Editing a nanobody against a DUF2116 family zinc-ribbon protein

The target is a DUF2116 family Zn-ribbon domain-containing protein from Flavobacteriia.

Target sequence: MSSICKNCGTVIRGRVDKKYCDDSCRSSYHNNKYGDVTRTMRSTHRLLRRNWKILSHYYNNGATEVSYGLLHSEGFIPEYVTGVIVNESTVKYRCYEYTFEIDNEGCIHIDAGYEGY

Starting nanobody, numbered sequentially along the chain: QVQLQESGGGSVQPGGSLTLSCAASGYTGLIFTIGWFRQAPGKENEGVAAILVNLGVTTYADSVKGRFTISRDNAKDTVYLRMNSLKPEDTAIYYCASKNLPNLSFGGFDYWGQGTQVTVSS

Folding the sequences together gives this model.
């Protein structure tokens, strides 16, 4: 019975429970398998964190009605949220403990949610 | 610059079906909401259905709920309006429109297509 390296496909001599030629092949296999997902997760988290920081800043300074254009210019991207609540034609977005709505006047209305996040 | 082009209009008997297409081109940013509107002869323009493009969330006017379905084909940047159980009252020019505000209300649309005629007659 011969073992085959999971990364490079070379026949492995030695113990039948060996799955990789060496530590280099093992690292390459895992980096290839999970690298793209990990990068996507980090990028998504960064955008969520940026949105949270922006909402937190305005809410905690008492500016709960803010121009969408202003927030967008500061890097706010409303598609990066932790939840969406749809009731008929009303859409509320959730970014961790904050909720917001965007009206047809281009104004964002920020409120603070609690628990569940 | 955003360009919207409707297609798929035509004539159909009551109870029939049509699918309209809206091809969106010329944009480099996000289109947050795409909607379908219609204007019947002598009537005001009214919203029919809307979709939040990146989230896939939809809304419908009460008059078409359960009969019409809005959807999106990400591979083609095309939004569809599947219209079933058509009635003579659905006869109108149908318009595709878009806005950069991420809400589902039927107001605030900035970019409009040229329109496609749908006629439902017995």
């Amino acid at each position: 019975m011969s073992s085959i390296c999971k990364n490079c496909g070379t026949v492995i001599r030695g113990r039948v429970d060996k799955k990789y030629c060496d530590d280099s092949c093992r690292s390459s296999y895992h980096n290839n398998k999970y690298g793209d997902v990990t990068r996507t997760m980090r990028s998504t988290h960064r955008l969520l964190r940026r949105n949270w920081k922006i909402l937190s800043h305005y809410y905690n300074n008492g500016a709960t009605e803010v121009s969408y254009g202003l927030l967008h210019s500061e890097g706010f991207i409303p598609e990066y949220v932790t939840g969406v609540i749809v009731n008929e034609s009303t859409v509320k977005y959730r970014c961790y403990e904050y909720t917001f709505e965007i009206d047809n006047e281009g104004c964002i209305h920020i409120d603070a949610g609690y628990e569940g996040y | 610059q955003v360009q919207l082009q409707e297609s798929g209009g035509g004539s159909v008997q009551p109870g029939g079906s049509l699918t309209l297409s809206c091809a969106a081109s010329g944009y480099t940013g996000l289109i947050f909401t795409i909607g379908w509107f219609r204007q019947a002869p002598g009537k005001e323009n009214e919203g029919v259905a809307a979709i939040l493009v990146n989230l896939g969330v939809t809304t419908y006017a009460d008059s078409v709920k359960g009969r019409f379905t809005i959807s999106r084909d990400n591979a083609k940047d095309t939004v569809y309006l599947r219209m079933n159980s058509l009635k003579p009252e659905d006869t109108a020019i149908y318009y595709c429109a878009s806005k950069n505000l991420p809400n589902l209300s039927f107001g605030g649309f900035d970019y409009w297509g040229q329109g496609t005629q749908v006629t439902v007659s017995s």

All structures and binding outcomes here are computed predictions, not measurements.

The first step combines Leu30Phe and Ile31Phe in the binder's CDR1 with Pro102Gly in CDR3, and predicted affinity rises. Ile31 had no stable contact, whereas Phe31 lies against the target's Pro78, Tyr93 and Ile102, a largely nonpolar patch suited to an aromatic ring. Position 30 moves from the target's Ile77 to Glu79. Gly102 gives up proline's contact with the target's Ile102 but keeps the backbone hydrogen bond to Tyr93. The edits cannot be credited separately, and all three enter the current lead.

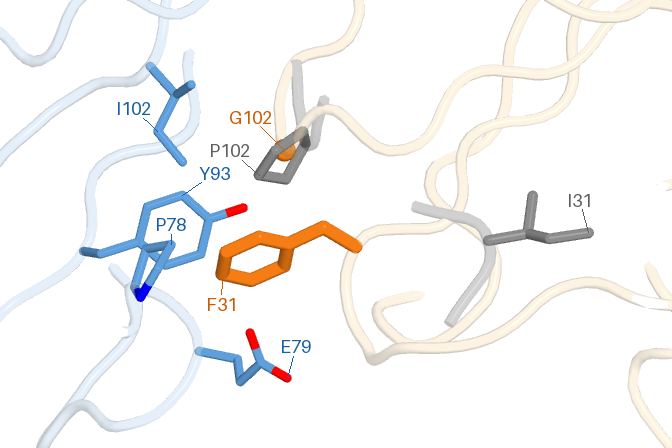
Ile31Phe and Pro102Gly beside the target's Pro78, Glu79, Tyr93 and Ile102, with old side chains gray, new ones orange and target residues blue. Only one of the repeated predictions is pictured each time, with dashes for its possible hydrogen bonds; only those that persist from model to model count as bonds in the text.

Val57Ile and Thr59Gln in CDR2, together with Gly102Met, are predicted to diminish binding sharply, and the lead stands. The variant cannot be placed reliably on the target, so its contacts are unknown. Each edit enlarges a residue at the interface: Val57 rests on the target's Val86, Thr59 grazes Ser89, and Gly102 bonds to Tyr93.

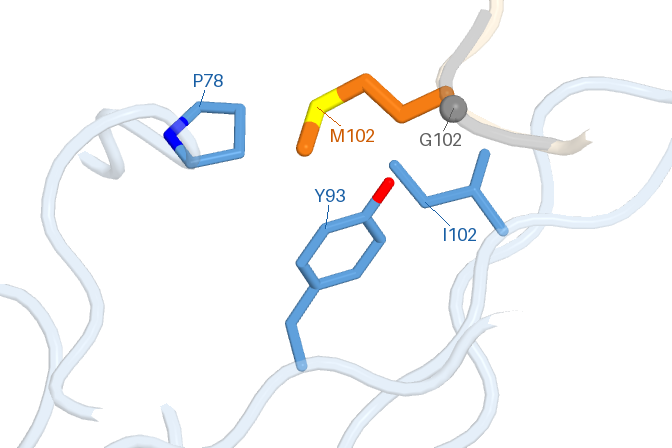
Gly102Met near the target's Pro78, Tyr93 and Ile102.

With Gly102Phe alone, predicted affinity falls steeply, and glycine stays. No dependable binding orientation emerges. Because the backbone here comes close enough to hydrogen-bond to the target's Tyr93, there is probably room for glycine or a compact proline but not for a projecting ring.

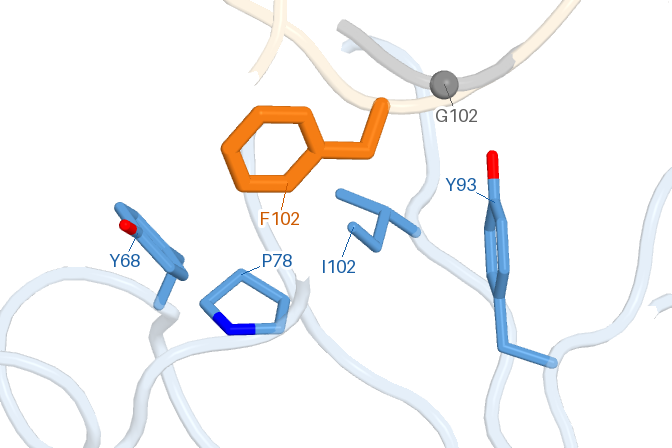
Gly102Phe among the target's Tyr68, Pro78, Tyr93 and Ile102.

The next step makes Phe30Arg, Leu52Val, Leu101Glu and Asn103Val. Predicted affinity drops far below that of the current lead, which is kept. The modelled complex is too uncertain to single out a cause. The edits put charges where the binder had nonpolar contacts with the target's Glu79 and Asn104, shorten the side chain on Val91, and remove the amide that bonded to the target's Asn104 and Ile102 backbone.

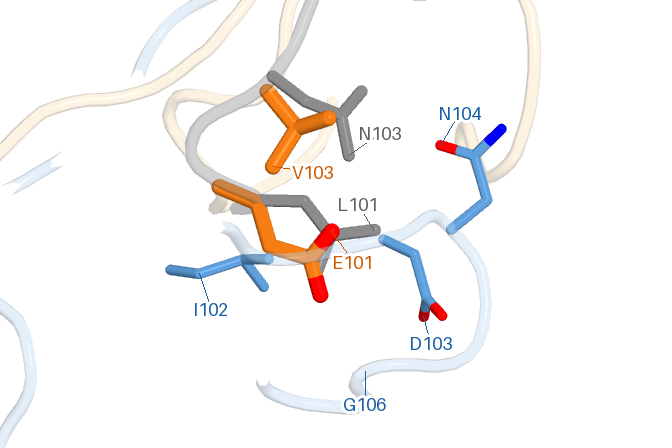
Asn103Val and Leu101Glu beside the target's Ile102, Asp103, Asn104 and Gly106.

Thr28Glu, Asn54Arg, Ser105Gln and Gly107His together are predicted to boost binding and are carried forward. In CDR3, the longer Gln105 keeps serine's hydrogen bond to the target's Asn104 while also reaching Ser89, and His107 leans on Asn104, which glycine only brushed. Arg54 in CDR2 brings a positive charge just within reach of the target's Glu79, while Glu28, like the threonine before it, makes no lasting contact. The binder's two CDR1 phenylalanines gain contacts, although its Lys99 loses a hydrogen bond to Asn104. Which edit matters most is unresolved.

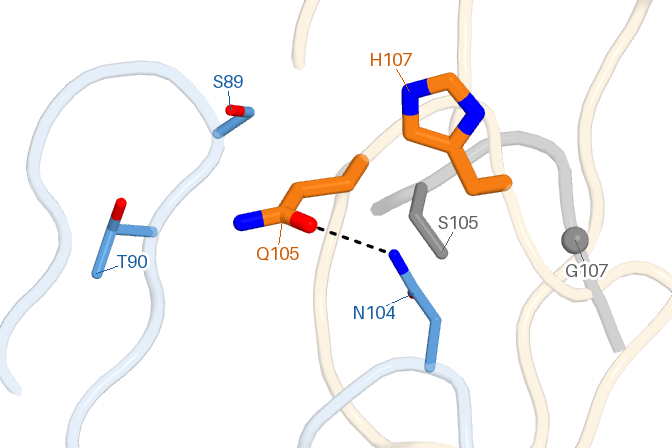
Ser105Gln and Gly107His with the target's Ser89, Thr90 and Asn104.

Predicted affinity rises with Gly108Thr, a single CDR3 edit that joins the current lead. Threonine fits against the target's Asn104, which glycine scarcely reached. The binder's Thr59 also gains a hydrogen bond to the target's Glu88 backbone and a contact with Ser89, suggesting that the nanobody settles more closely overall.

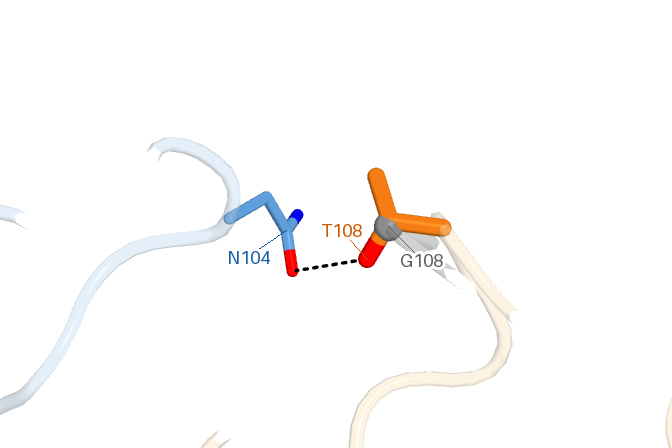
Gly108Thr next to the target's Asn104.

Phe30Pro, Leu52Asn, Thr58Ser and Gly102Arg bring a large fall in predicted affinity and are discarded. No trustworthy complex is obtained. The binder loses the ring that lay on the target's Pro78 and Glu79, and a polar amide replaces the leucine on Val91. Arginine may also crowd position 102, whereas Thr58 had only marginal contacts to lose.

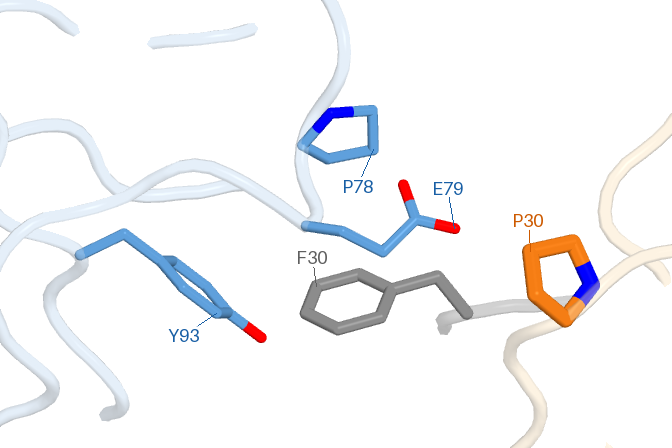
Phe30Pro beside the target's Pro78, Glu79 and Tyr93.

The combination of Phe30Asn, Phe31Ile, Thr58Gln and Gly102Tyr is predicted to diminish binding greatly, leaving the lead unchanged. The variant's placement is uncertain. Both CDR1 rings are gone, including the one spanning the target's Tyr68, Pro78, Tyr93 and Ile102. Tyrosine also resembles the phenylalanine that was unfavorable by itself at binder position 102.

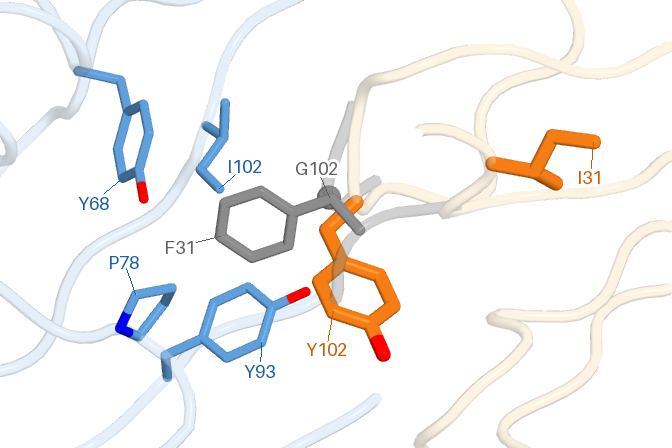
Gly102Tyr and Phe31Ile among the target's Tyr68, Pro78, Tyr93 and Ile102.

After Phe106Leu in CDR3, predicted affinity falls, so phenylalanine is retained. Neither side chain touches the target consistently, and the contacts do not explain the result. The ring may help support the loop's shape.

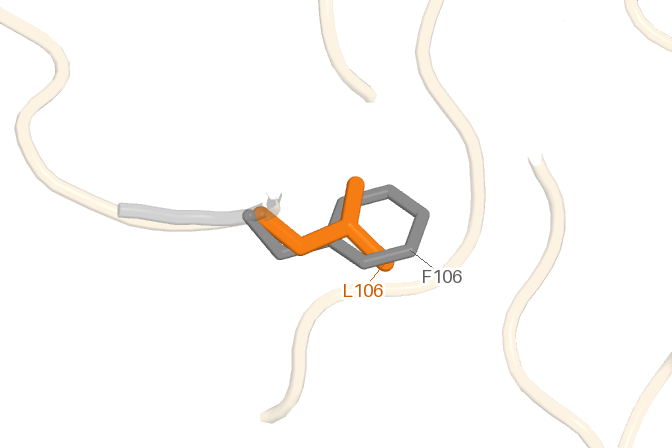
Phe106Leu, with no target residue near enough to draw.

The step comprising Phe31Trp, Thr59Glu and Gly102Arg is predicted to diminish binding severely and is not adopted. It yields no credible binding orientation. Tryptophan might overfill the site of Phe31, and glutamate removes the hydroxyl that probably bonded to the target's Glu88 backbone. The bulky residue at binder position 102 could suffice to explain the loss, so neither of the other edits can be judged.

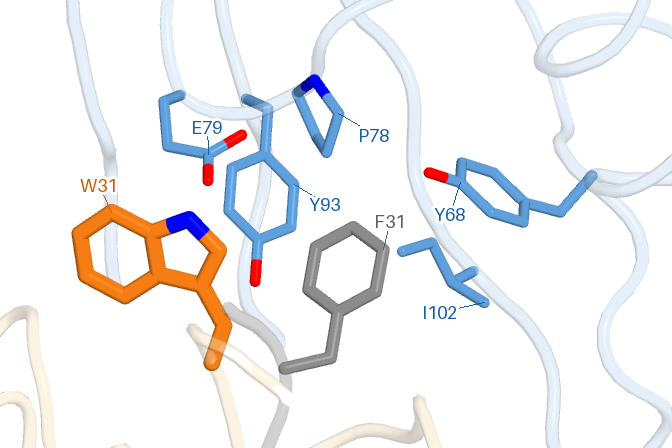
Phe31Trp with the target's Tyr68, Pro78, Glu79, Tyr93 and Ile102.

Predicted affinity falls a long way with Phe31Asn, Thr59Ala, Leu101Phe and Leu104His, and the current lead remains. The new contacts cannot be modelled with confidence. Polar groups replace the binder's Phe31 and its Leu104, which covered the target's Ser89 and Val91, plausibly a poor exchange on such nonpolar spots. Alanine also lacks the hydroxyl of Thr59, and phenylalanine adds bulk beside the target's Asn104.

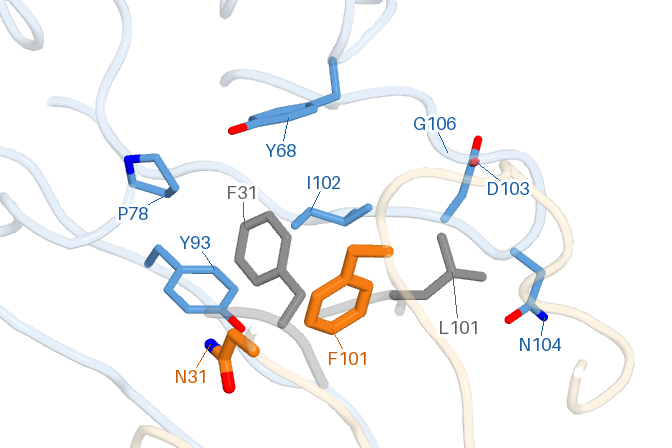
Leu101Phe and Phe31Asn near the target's Tyr68, Pro78, Tyr93, Ile102 and Asn104.

Phe30Leu, Asn103Thr and Gln105Ser are predicted to diminish binding substantially, and none is kept. Again the complex is poorly defined. Two edits restore starting residues, while threonine replaces the amide that bonded to the target's Ile102 backbone and Asn104. Its shorter, branched side chain may be unable to reproduce those bonds.

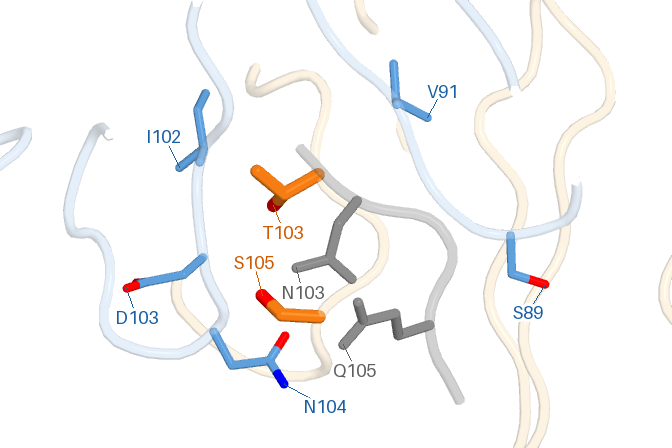
Asn103Thr and Gln105Ser with the target's Ser89, Val91, Ile102, Asp103 and Asn104.

With Thr33Val and Ile34Val in CDR1, predicted affinity rises, and this variant becomes the current lead. Neither position has a steady target contact before or after, so the effect is presumably indirect, through packing within the nanobody. The binder's Phe31 now reaches the target's Ile108, Arg54 forms a salt bridge with Glu79, and Lys99 regains its bond to Asn104. In exchange, the binder's Leu101 and Asn103 let go of the target's Asn104, and Gly102 loses its bond to Tyr93.

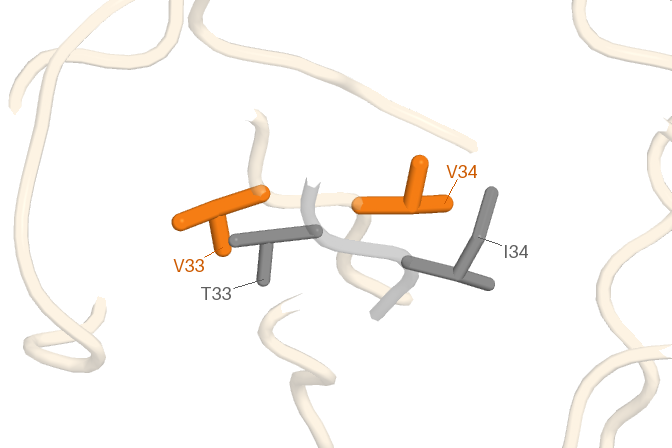
Thr33Val and Ile34Val, with no target residue near enough to draw.

Asn103Glu by itself is predicted to diminish binding sharply, so asparagine stays. In the current lead, Asn103 nestles against the target's Thr90 and Val91 and hydrogen-bonds to the backbones of Val91 and Ile102. Glutamate merely skims the target's Ile102 and Asn104, and the binder's Gln105 loses its bonds to Ser89 and Thr90. A longer, charged side chain with no hydrogen to donate seems ill suited to this site.

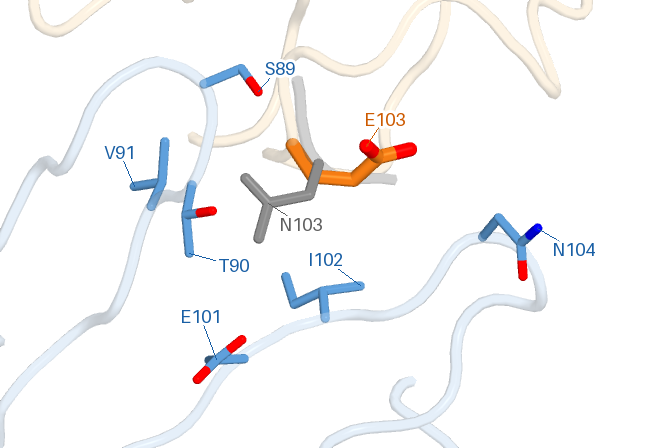
Asn103Glu among the target's Ser89, Thr90, Val91, Glu101, Ile102 and Asn104.

Pairing Phe30Leu with Gln105Ser makes predicted affinity fall steeply, and the lead is unchanged. Leu30 touches the same target residues as phenylalanine, namely Pro78, Glu79 and Tyr93. Ser105 bonds to the target's Asn104 in place of glutamine's bonds to the Ser89 backbone and Thr90. The binder's Phe31 shifts from the target's Ile108 to Phe100, and Thr59 and Lys99 each lose a contact. This step cannot apportion the loss between the edits.

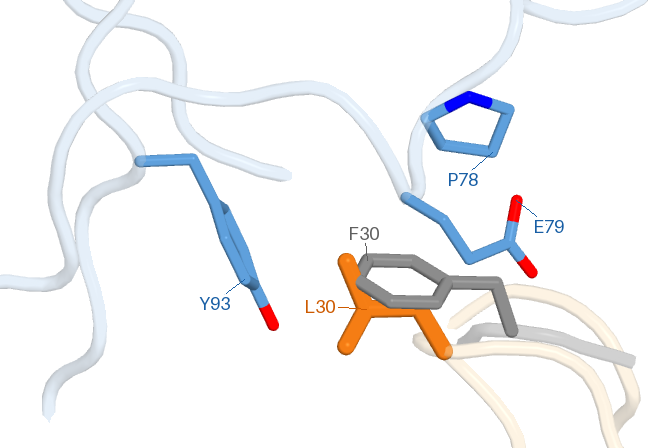
Phe30Leu against the target's Pro78, Glu79 and Tyr93.

For Phe31Leu, Val57Ile, Asn103Leu and Gln105Thr, predicted affinity falls heavily, and the set is dropped. No reliable complex is found. Leucine is close to asparagine in size but cannot make side-chain hydrogen bonds to the target's backbone. The smaller residues at binder positions 31 and 105 may also fall short of their partners, while Ile57 adds bulk against the target's Val86.

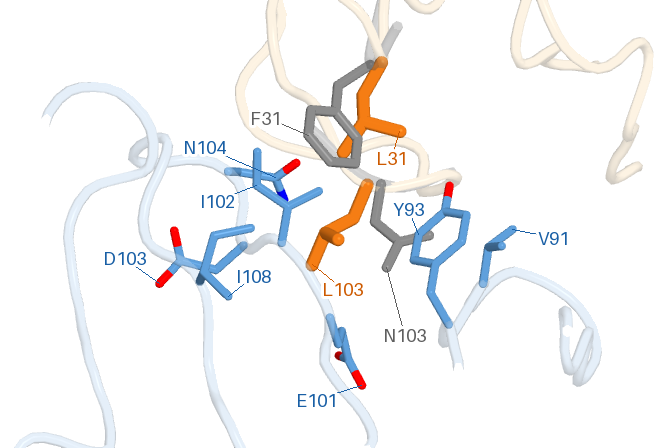
Asn103Leu and Phe31Leu near the target's Val91, Tyr93, Ile102, Asn104 and Ile108.

Asn103Asp is predicted to diminish binding, though less than glutamate did, and is set aside. Aspartate makes only glancing contacts, without the bonds to the target's Val91 and Ile102 backbones, and the binder's Gln105 again loses its bonds to Ser89 and Thr90. Since aspartate nearly matches asparagine in shape, the site probably needs a neutral amide able to donate a hydrogen bond.

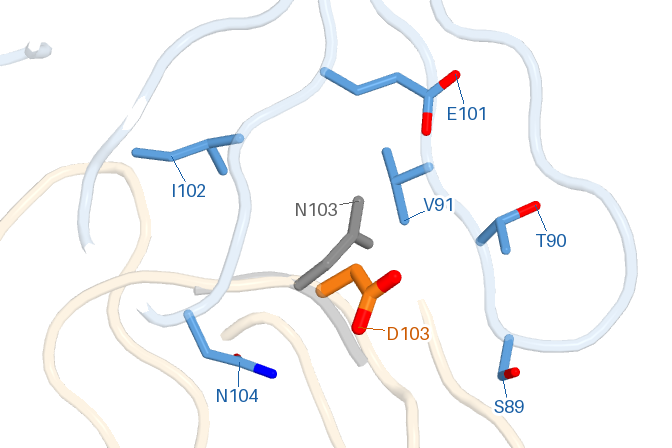
Asn103Asp among the target's Ser89, Thr90, Val91, Glu101, Ile102 and Asn104.

Phe30Leu on its own produces a large fall in predicted affinity, so phenylalanine remains. Leucine still meets the target's Glu79 and Tyr93 but trades Pro78 for Val81. Despite some new contacts elsewhere, the binder loses the Arg54 salt bridge, the contact of Leu55 with Tyr93, and that of Phe31 with Ile108. The broad ring may help seat both CDR1 and CDR2, and its removal could account for much of the loss seen alongside Gln105Ser.

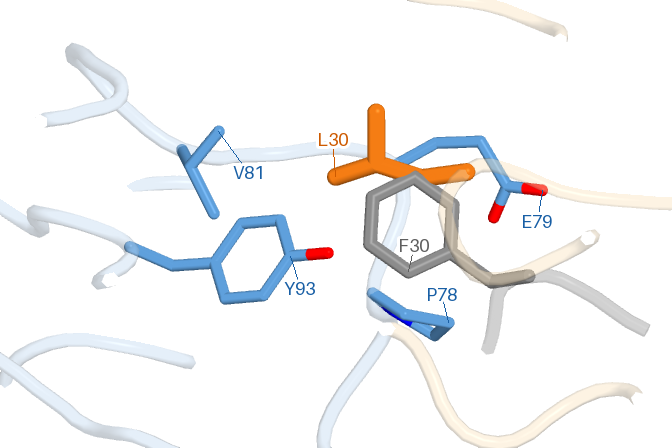
Phe30Leu with the target's Pro78, Glu79, Val81 and Tyr93.

The best design carries Thr28Glu, Leu30Phe, Ile31Phe, Thr33Val, Ile34Val, Asn54Arg, Pro102Gly, Ser105Gln, Gly107His and Gly108Thr. Its predicted affinity is far above that of the starting nanobody, and its interface is modelled with confidence.

Final sequence: QVQLQESGGGSVQPGGSLTLSCAASGYEGFFFVVGWFRQAPGKENEGVAAILVRLGVTTYADSVKGRFTISRDNAKDTVYLRMNSLKPEDTAIYYCASKNLGNLQFHTFDYWGQGTQVTVSS

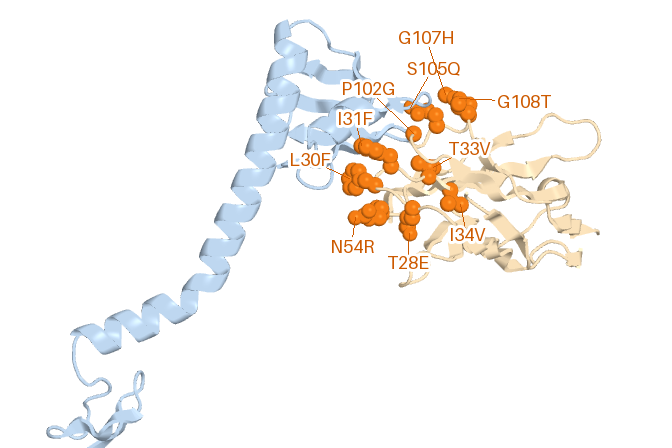
The final complex, with the target pale blue, the binder pale orange and side chains that differ from the start as orange spheres.

The predictions favor a binder that covers the target's Tyr68, Pro78, Tyr93, Ile102 and Ile108 with nonpolar side chains, chiefly phenylalanines at positions 30 and 31, supported by Leu55 and Leu101. The binder's Leu52, Val57 and Leu104 cover the target's Val86 and Val91. Polar groups complete the modelled interface: Asn103 bonds to the target's Val91 and Ile102 backbones, Thr59 and Gln105 engage the stretch from Glu88 to Thr90, Arg54 pairs with Glu79, and Lys99, His107 and Thr108 surround Asn104. Single edits give the firmest guidance, favoring phenylalanine at binder positions 30 and 106, glycine at 102, asparagine at 103 and threonine at 108. The predictions argue against bulk at 102, an acidic side chain at 103, and leucine in place of the ring at 30 or 106.